Side-chain recognition between a nanobody and a bacterial DUF1653 protein

The starting design was a 125-residue nanobody modelled against a bacterial DUF1653 domain-containing protein. All structures and binding outcomes described here were computed, not measured.

Target sequence: MHEIVVGGLYRHFKGMYYYVKDIAIHSETGEPFVVYQQLYGERKTYIRPLSMFASPVDHEKYPDVKQKERFKLMSGRDKA

Starting design: DVQLVESGGGLVQAGGSLRLSCAASGFTFSDEIMYWGRQAPGKGREWVSGIGPDGSKTAYASSVKGRFTISRDNAKNTLYLQMNNLKPEDTALYYCAKLIRETLPSGVRGAYLYWGQGTQVTVSS

The two are predicted to dock like this:
Amino acid sequence: MHEIVVGGLYRHFKGMYYYVKDIAIHSETGEPFVVYQQLYGERKTYIRPLSMFASPVDHEKYPDVKQKERFKLMSGRDKA
Amino acid sequence: DVQLVESGGGLVQAGGSLRLSCAASGFTFSDEIMYWGRQAPGKGREWVSGIGPDGSKTAYASSVKGRFTISRDNAKNTLYLQMNNLKPEDTALYYCAKLIRETLPSGVRGAYLYWGQGTQVTVSS
Repeated sequence: MHEIVVGGLYRHFKGMYYYVKDIAIHSETGEPFVVYQQLYGERKTYIRPLSMFASPVDHEKYPDVKQKERFKLMSGRDKA
Repeated sequence: DVQLVESGGGLVQAGGSLRLSCAASGFTFSDEIMYWGRQAPGKGREWVSGIGPDGSKTAYASSVKGRFTISRDNAKNTLYLQMNNLKPEDTALYYCAKLIRETLPSGVRGAYLYWGQGTQVTVSS
């Protein structure tokens, strides 16, 4: 289980970068969603269930991907 | 300390019923949205159901709607999942959960789902 850092920079396993803006609550279901924004292109903002955002990569489907997390938090060490 | 302890799992025949319980402590239960999730063998954890603080609003994954009923007893700090008409594909480790929001030492805000240890439900055909 991975903690989601609000304000964190995340790398999707396909190489694109995103900024986590907030954790929102679906008003009808109560399910938490990660609110995140592209750091490329049109800079669109997306939502995804927290449990799915924090889930691992399906390595059967993507066997060449080294990253274990679908979205990996970029630390100071990783940025350096 | 937040604690969530699930119970009531077991082995049941297809078409049968089970009632899961989740005993909660370490927080004001009646203030919180609560969830059930499950993890089938070889799969990721999936959201199953959620219930608002006073119990008046409920929601279900499409795969269980009409068969499962979430409820809570705020006087007993207990969350329930009534599971009817069980199917082999319902076989999973079932967890109750709540959202944790915290401020990390750096001042940065974080959030995660805190899950209990789970209770096993096995549905035989």

Residues are numbered sequentially along each chain, not by an antibody scheme. The binder's CDR3 loop lay along the target's N-terminal segment, where binder Arg109 and Ala111 formed backbone-to-backbone hydrogen bonds with target Val6 and Ile4, respectively. Binder Ile33, Tyr35, Trp47, Ala59, Leu99 and Leu113 gathered around a second stretch of the target, from Thr29 to Pro32. Each trial made one swap in the baseline, meaning the best design up to that point.

Trial 1. The binder's Leu99, in CDR3, rested against target Pro32. Introducing L99E greatly decreased predicted affinity, and no reliable pose emerged. A charged carboxylate was probably a poor partner for the nonpolar proline ring.

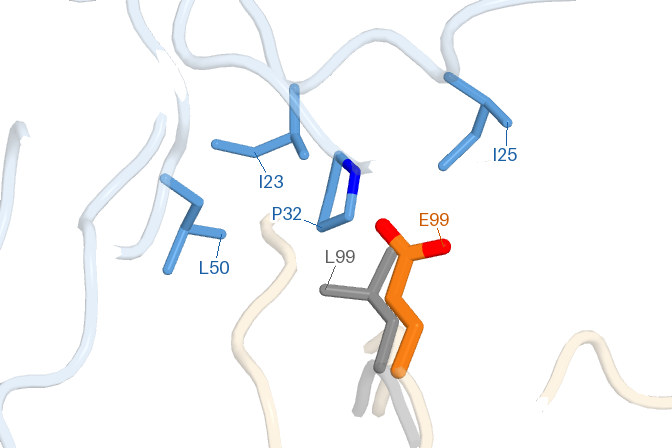
L99E laid onto the baseline's pose, with the old side chain in gray, the new one in orange, and target Ile23, Ile25, Pro32 and Leu50 in blue. Throughout, dashed lines are the polar contacts of just the one model drawn; only those that persist from model to model count as bonds in the text.

Trial 2. Besides its backbone bond to target Ile4, the binder's Ala111 touched target Ile23. Following A111F, predicted binding was reduced. The binder could not be placed with confidence, so trouble accommodating the phenyl ring was only a possible cause.

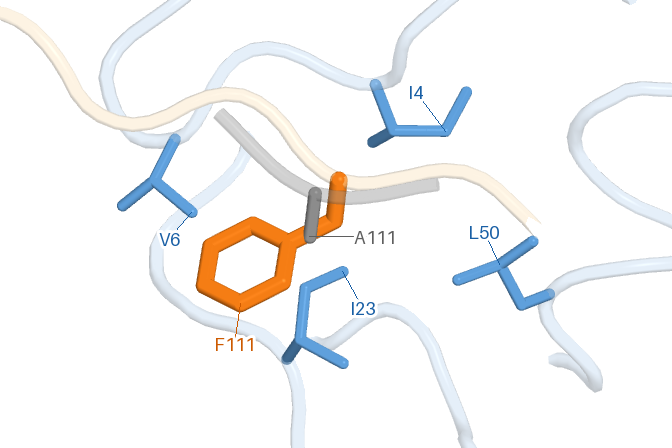
A111F beside target Ile4, Val6, Ile23 and Leu50.

Trial 3. A111Y put tyrosine at the same site, next to target Ile4 and Ile23. Relative to the baseline, it seemed to leave modelled complex formation about the same, and it was not kept. Tyr111 preserved the backbone bond and the Ile23 contact and also reached target Val6. However, binder Arg101 lost its hydrogen bond to the target's Ile23 backbone, and binder Glu102 no longer lay against target Glu3. The gain and losses may have cancelled.

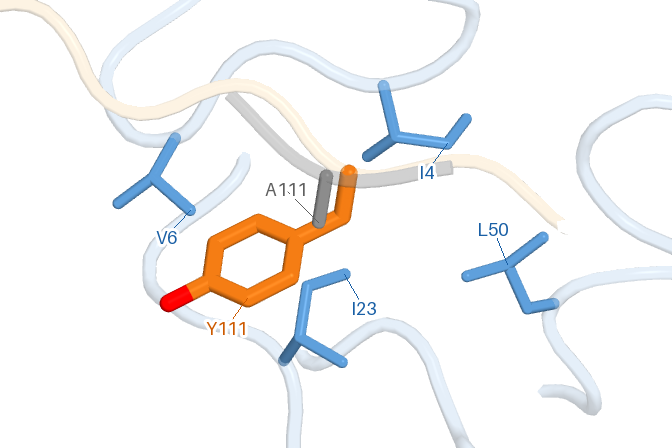
A111Y beside target Ile4, Val6, Ile23 and Leu50.

Trial 4. In CDR1, the binder's Tyr35 hydrogen-bonded to the backbone of target Gly30 and leaned on both Gly30 and Pro32. Carrying Y35V, the binder was expected to attach less firmly. Its placement was uncertain, but valine has neither the hydroxyl nor the reach of tyrosine, which plausibly explained the loss.

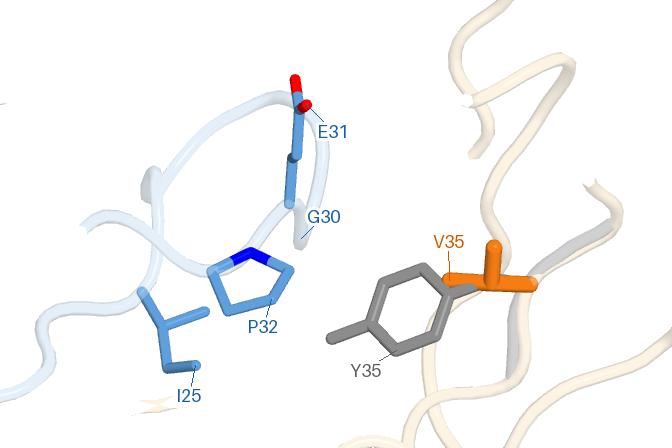
Y35V laid onto the baseline's pose, with target Ile25, Gly30, Glu31 and Pro32.

Trial 5. The binder's Gly50, in CDR2, only grazed target Thr29. For G50Y, the predicted outcome was a large loss of affinity. No dependable pose was found. A ring where there had been no side chain may have crowded the interface.

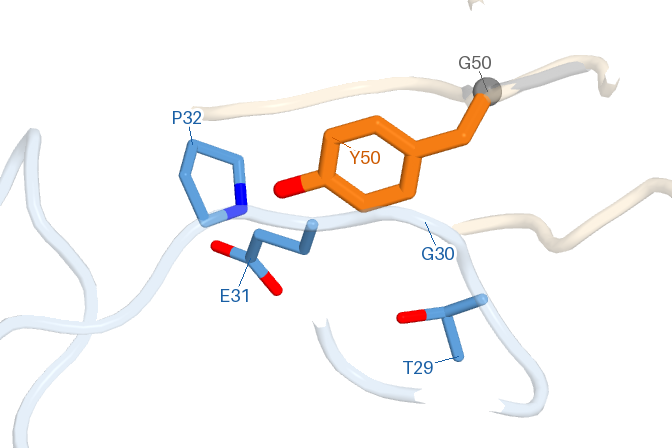
G50Y laid onto the baseline's pose, with target Thr29, Gly30, Glu31 and Pro32.

Trial 6. A111M replaced the binder's methyl group beside target Ile23 with a long, flexible side chain. Introducing it sharply decreased computed affinity and left the binding geometry unresolved. Added hydrophobic surface was apparently not enough to suit this site.

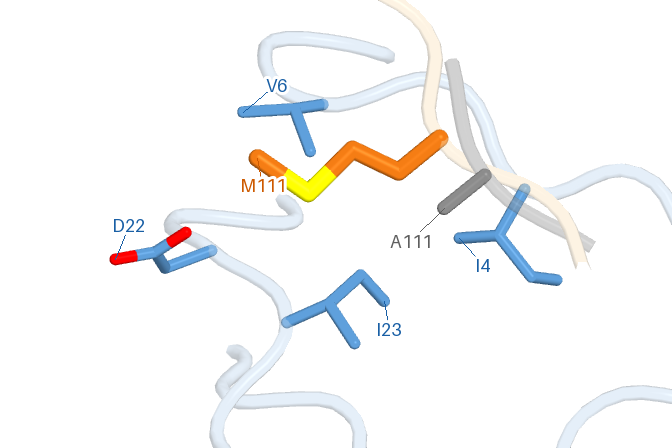
A111M beside target Ile4, Val6, Asp22 and Ile23.

Trial 7. The binder's Ile33, in CDR1, sat against target Gly30. Following I33Q, modelled binding was reduced, with no trustworthy pose to inspect. A polar amide may have covered the glycine less well than a compact hydrocarbon did.

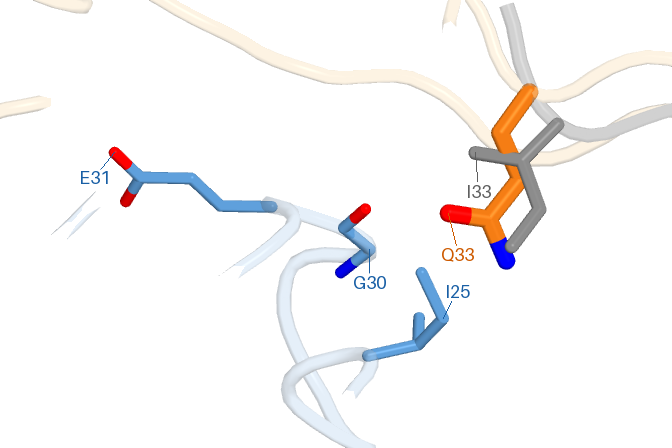
I33Q near target Ile25, Gly30 and Glu31.

Trial 8. A111L gave the binder a branched aliphatic side chain where alanine had met target Ile4 and Ile23. Relative to the baseline, it was predicted to strongly disfavor complex formation, and no clear pose resulted. Size alone could not account for this position, since the larger tyrosine had been tolerated. Shape and polarity may both have mattered, but the contacts did not settle the question.

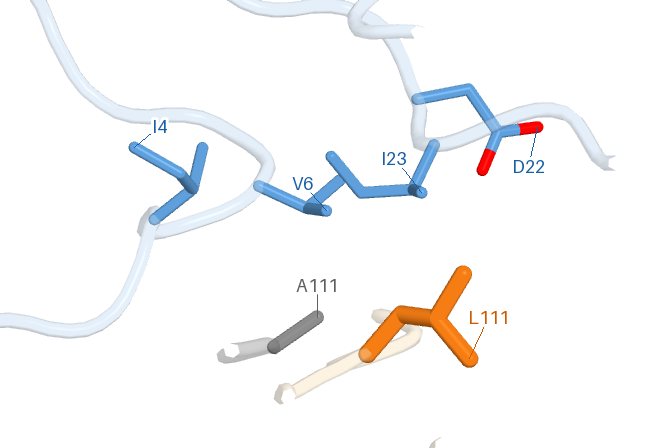
A111L beside target Ile4, Val6, Asp22 and Ile23.

Trial 9. L99Q placed a neutral amide where the binder's leucine had touched target Pro32. Carrying it, the binder was expected to attach far less firmly, and its position was poorly defined. Because glutamine fared like glutamate, the likely problem was the loss of leucine's nonpolar packing more than charge itself.

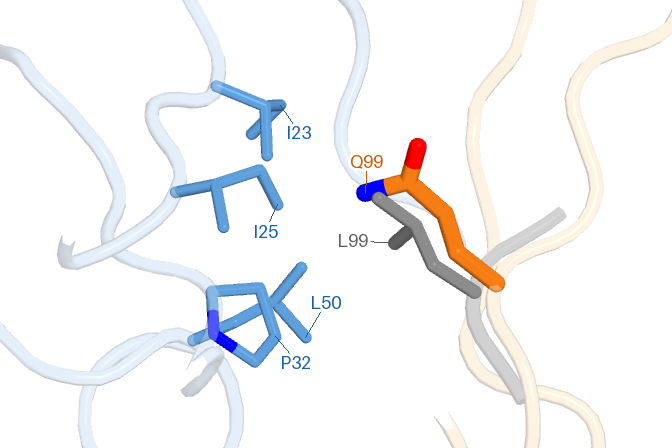
L99Q laid onto the baseline's pose, with target Ile23, Ile25, Pro32 and Leu50.

Trial 10. Y35L exchanged the binder's tyrosine over target Gly30 and Pro32 for leucine. The predicted outcome was a large loss of affinity, without a credible pose. Together with the valine result, this suggested that aliphatic bulk could not stand in for the ring, its hydrogen bond, or both.

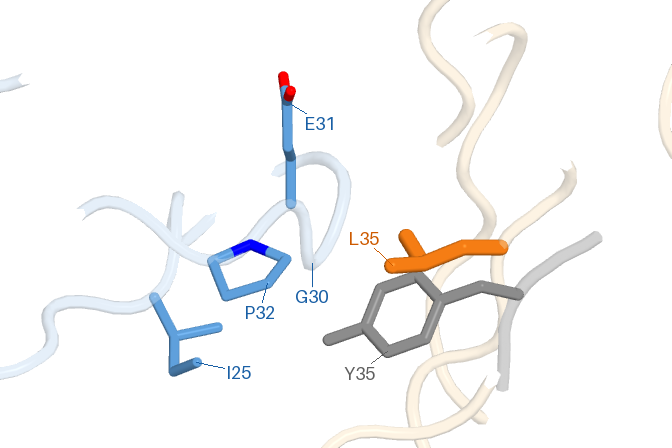
Y35L near target Ile25, Gly30, Glu31 and Pro32.

Trial 11. The binder's Tyr114, in CDR3, just brushed target Met1. Introducing Y114F left predicted affinity essentially unchanged, and the starting design remained the baseline. Phe114 made no consistent contact with the target, so the hydroxyl had probably contributed little.

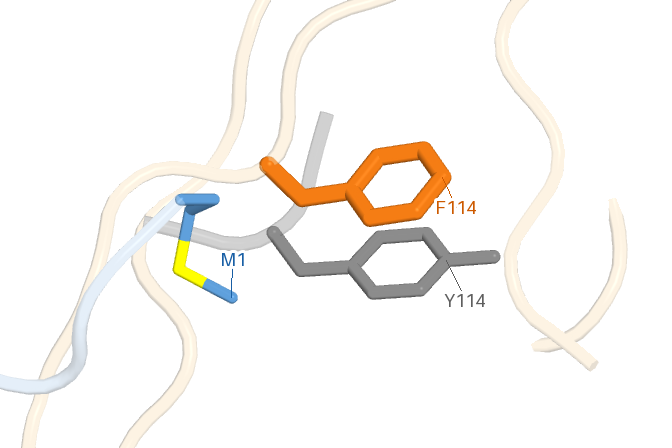
Y114F with target Met1.

Trial 12. Also in CDR3, the binder's Val108 lay against target Val5. Following V108M, predicted binding was enhanced, and this variant became the baseline. Met108 kept the Val5 contact and extended to target Gly7. Elsewhere, binder Leu104 met target Val5 and binder Arg109 formed a salt bridge with target Asp22, while binder Arg101 lost its bond to the target's Ile23 backbone. The longer side chain probably helped the loop cover more of the N-terminal segment.

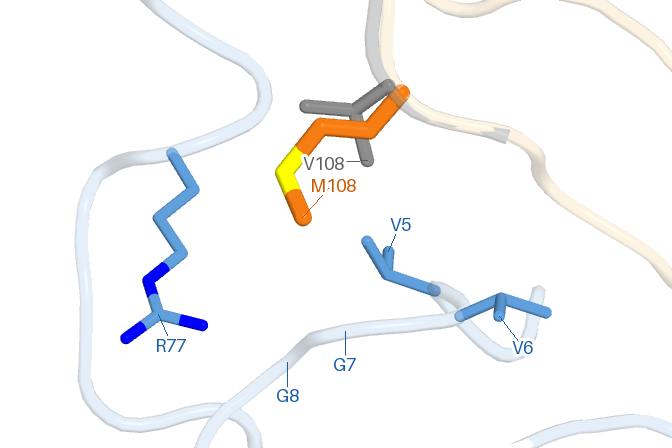
V108M with target Val5, Val6, Gly7, Gly8 and Arg77.

Trial 13. The binder's Gly52, in CDR2, had no lasting contact with the target. Relative to the baseline, G52F seemed to favor modelled complex formation, and it was carried forward alongside V108M. Phe52 lay across target Glu28, Thr29 and Gly30. Its flat ring likely supplied a broad packing surface for this turn in the target's chain.

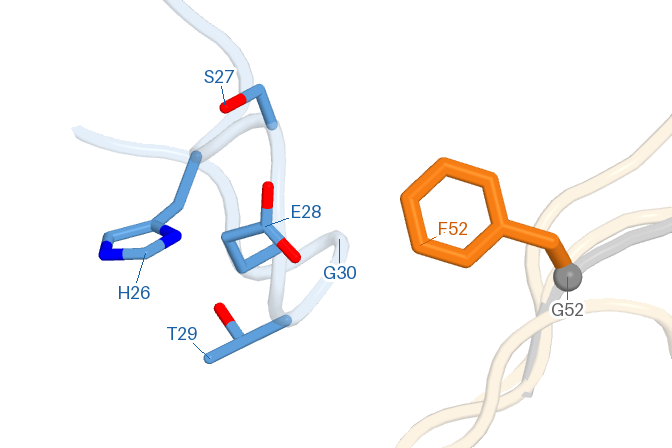
G52F beside target His26, Ser27, Glu28, Thr29 and Gly30.

Trial 14. The binder's Glu102, in CDR3, touched target Glu3, bringing two negative charges close together. Carrying E102S, the binder was expected to attach about as firmly, and the swap was not kept. Ser102 hydrogen-bonded to Glu3, and binder Tyr112 picked up a contact with target Met1. These changes looked favorable and did not explain the absence of a gain.

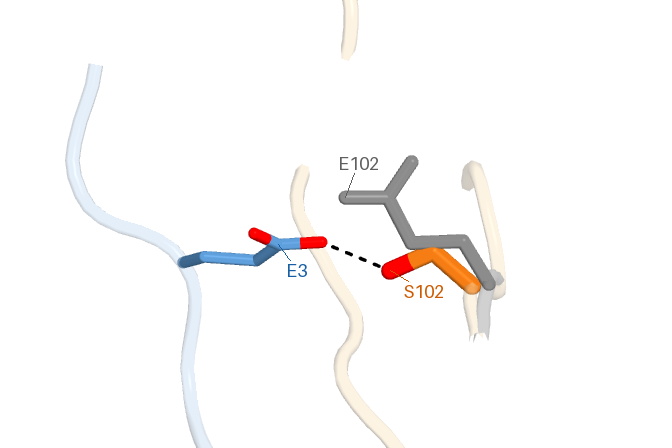
E102S with target Glu3.

Trial 15. F52L replaced the binder's ring over target Glu28, Thr29 and Gly30 with leucine. The predicted outcome was a large loss of affinity. Leu52 made only glancing contact with Gly30, and binder Lys57 lost a hydrogen bond to the backbone of target Ser27. Leucine apparently lacked the breadth to span the turn.

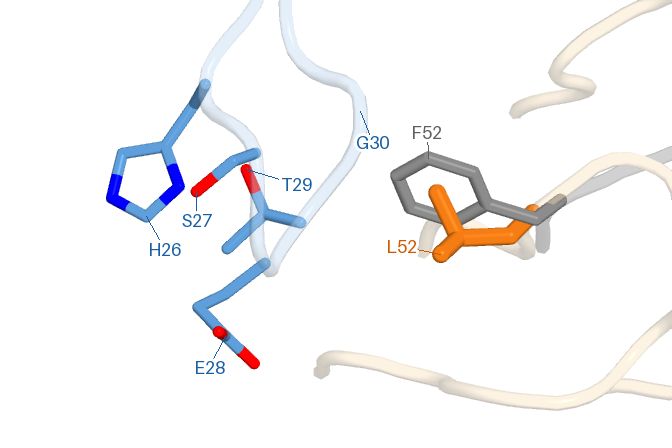
F52L beside target His26, Ser27, Glu28, Thr29 and Gly30.

Trial 16. G50R put a long, positively charged side chain where the binder's glycine had skimmed target Thr29. Introducing it decreased computed affinity. Arg50 touched target Gly30 and Glu31 and formed a salt bridge with the latter. Binder Phe52 also reached target Ser27, and binder Lys57 paired with target Glu28. However, binder Tyr35 lost its packing against target Gly30, and binder Trp47 came away from target Thr29 and Glu31. The new ion pairs seemingly did not repay the displaced aromatic contacts.

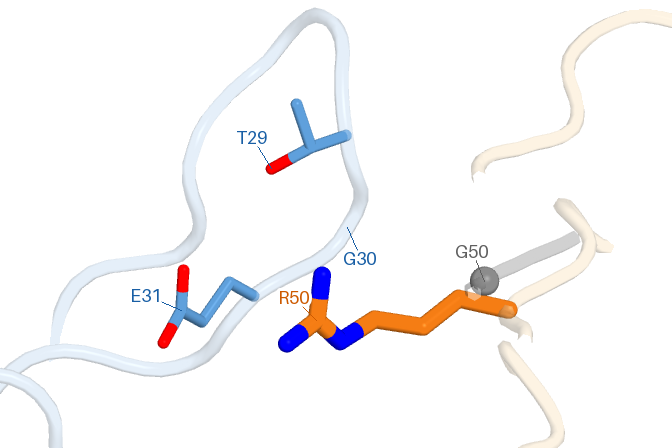
G50R beside target Thr29, Gly30 and Glu31.

Trial 17. The binder's Ile33 still rested on target Gly30. Following I33W, predicted binding was reduced. Trp33 touched target Ile25, Thr29 and Gly30, but binder Phe52 lost its contacts with target Glu28, Thr29 and Gly30. The two aromatic side chains probably competed for the same surface.

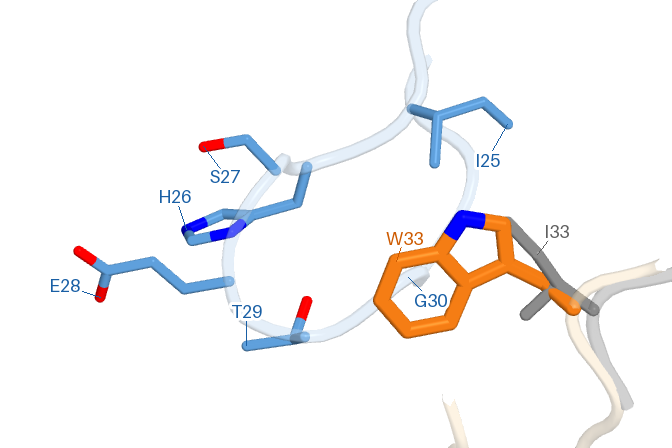
I33W with target Ile25, His26, Ser27, Glu28, Thr29 and Gly30.

The best design of the series carried V108M and G52F. It ranked far above the start in predicted binding, and its interface was modelled with moderate confidence.

Final design: DVQLVESGGGLVQAGGSLRLSCAASGFTFSDEIMYWGRQAPGKGREWVSGIFPDGSKTAYASSVKGRFTISRDNAKNTLYLQMNNLKPEDTALYYCAKLIRETLPSGMRGAYLYWGQGTQVTVSS

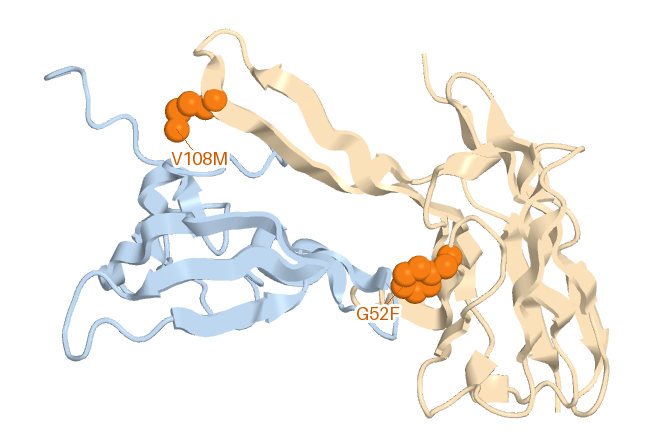
The whole final complex, with the target in pale blue, the binder in pale orange, and the binder's Phe52 and Met108 side chains as orange spheres.

The predictions favored a binder that covered two stretches of this target. Along the target's N-terminal segment, the best design used backbone hydrogen bonds from binder residues 109 and 111, with the long, nonpolar Met108 over target Val5 and Gly7. Around target Glu28 to Pro32, the favored binder side chains were a flat aromatic ring at 52, a hydrogen-bonding tyrosine at 35, a compact isoleucine at 33 and a nonpolar leucine at 99. Binder Trp47, Lys57 and Leu113 added supporting contacts, though they were never varied.

The predictions disfavored polar replacements at binder positions 33 and 99, aliphatic ones at 35 and 52, and bulky ones at 33 and 50, where new contacts could come at a neighbor's expense. Binder position 111 accepted alanine or tyrosine, but not phenylalanine, methionine or leucine. Removing the charge at 102 or the hydroxyl at 114 made little predicted difference.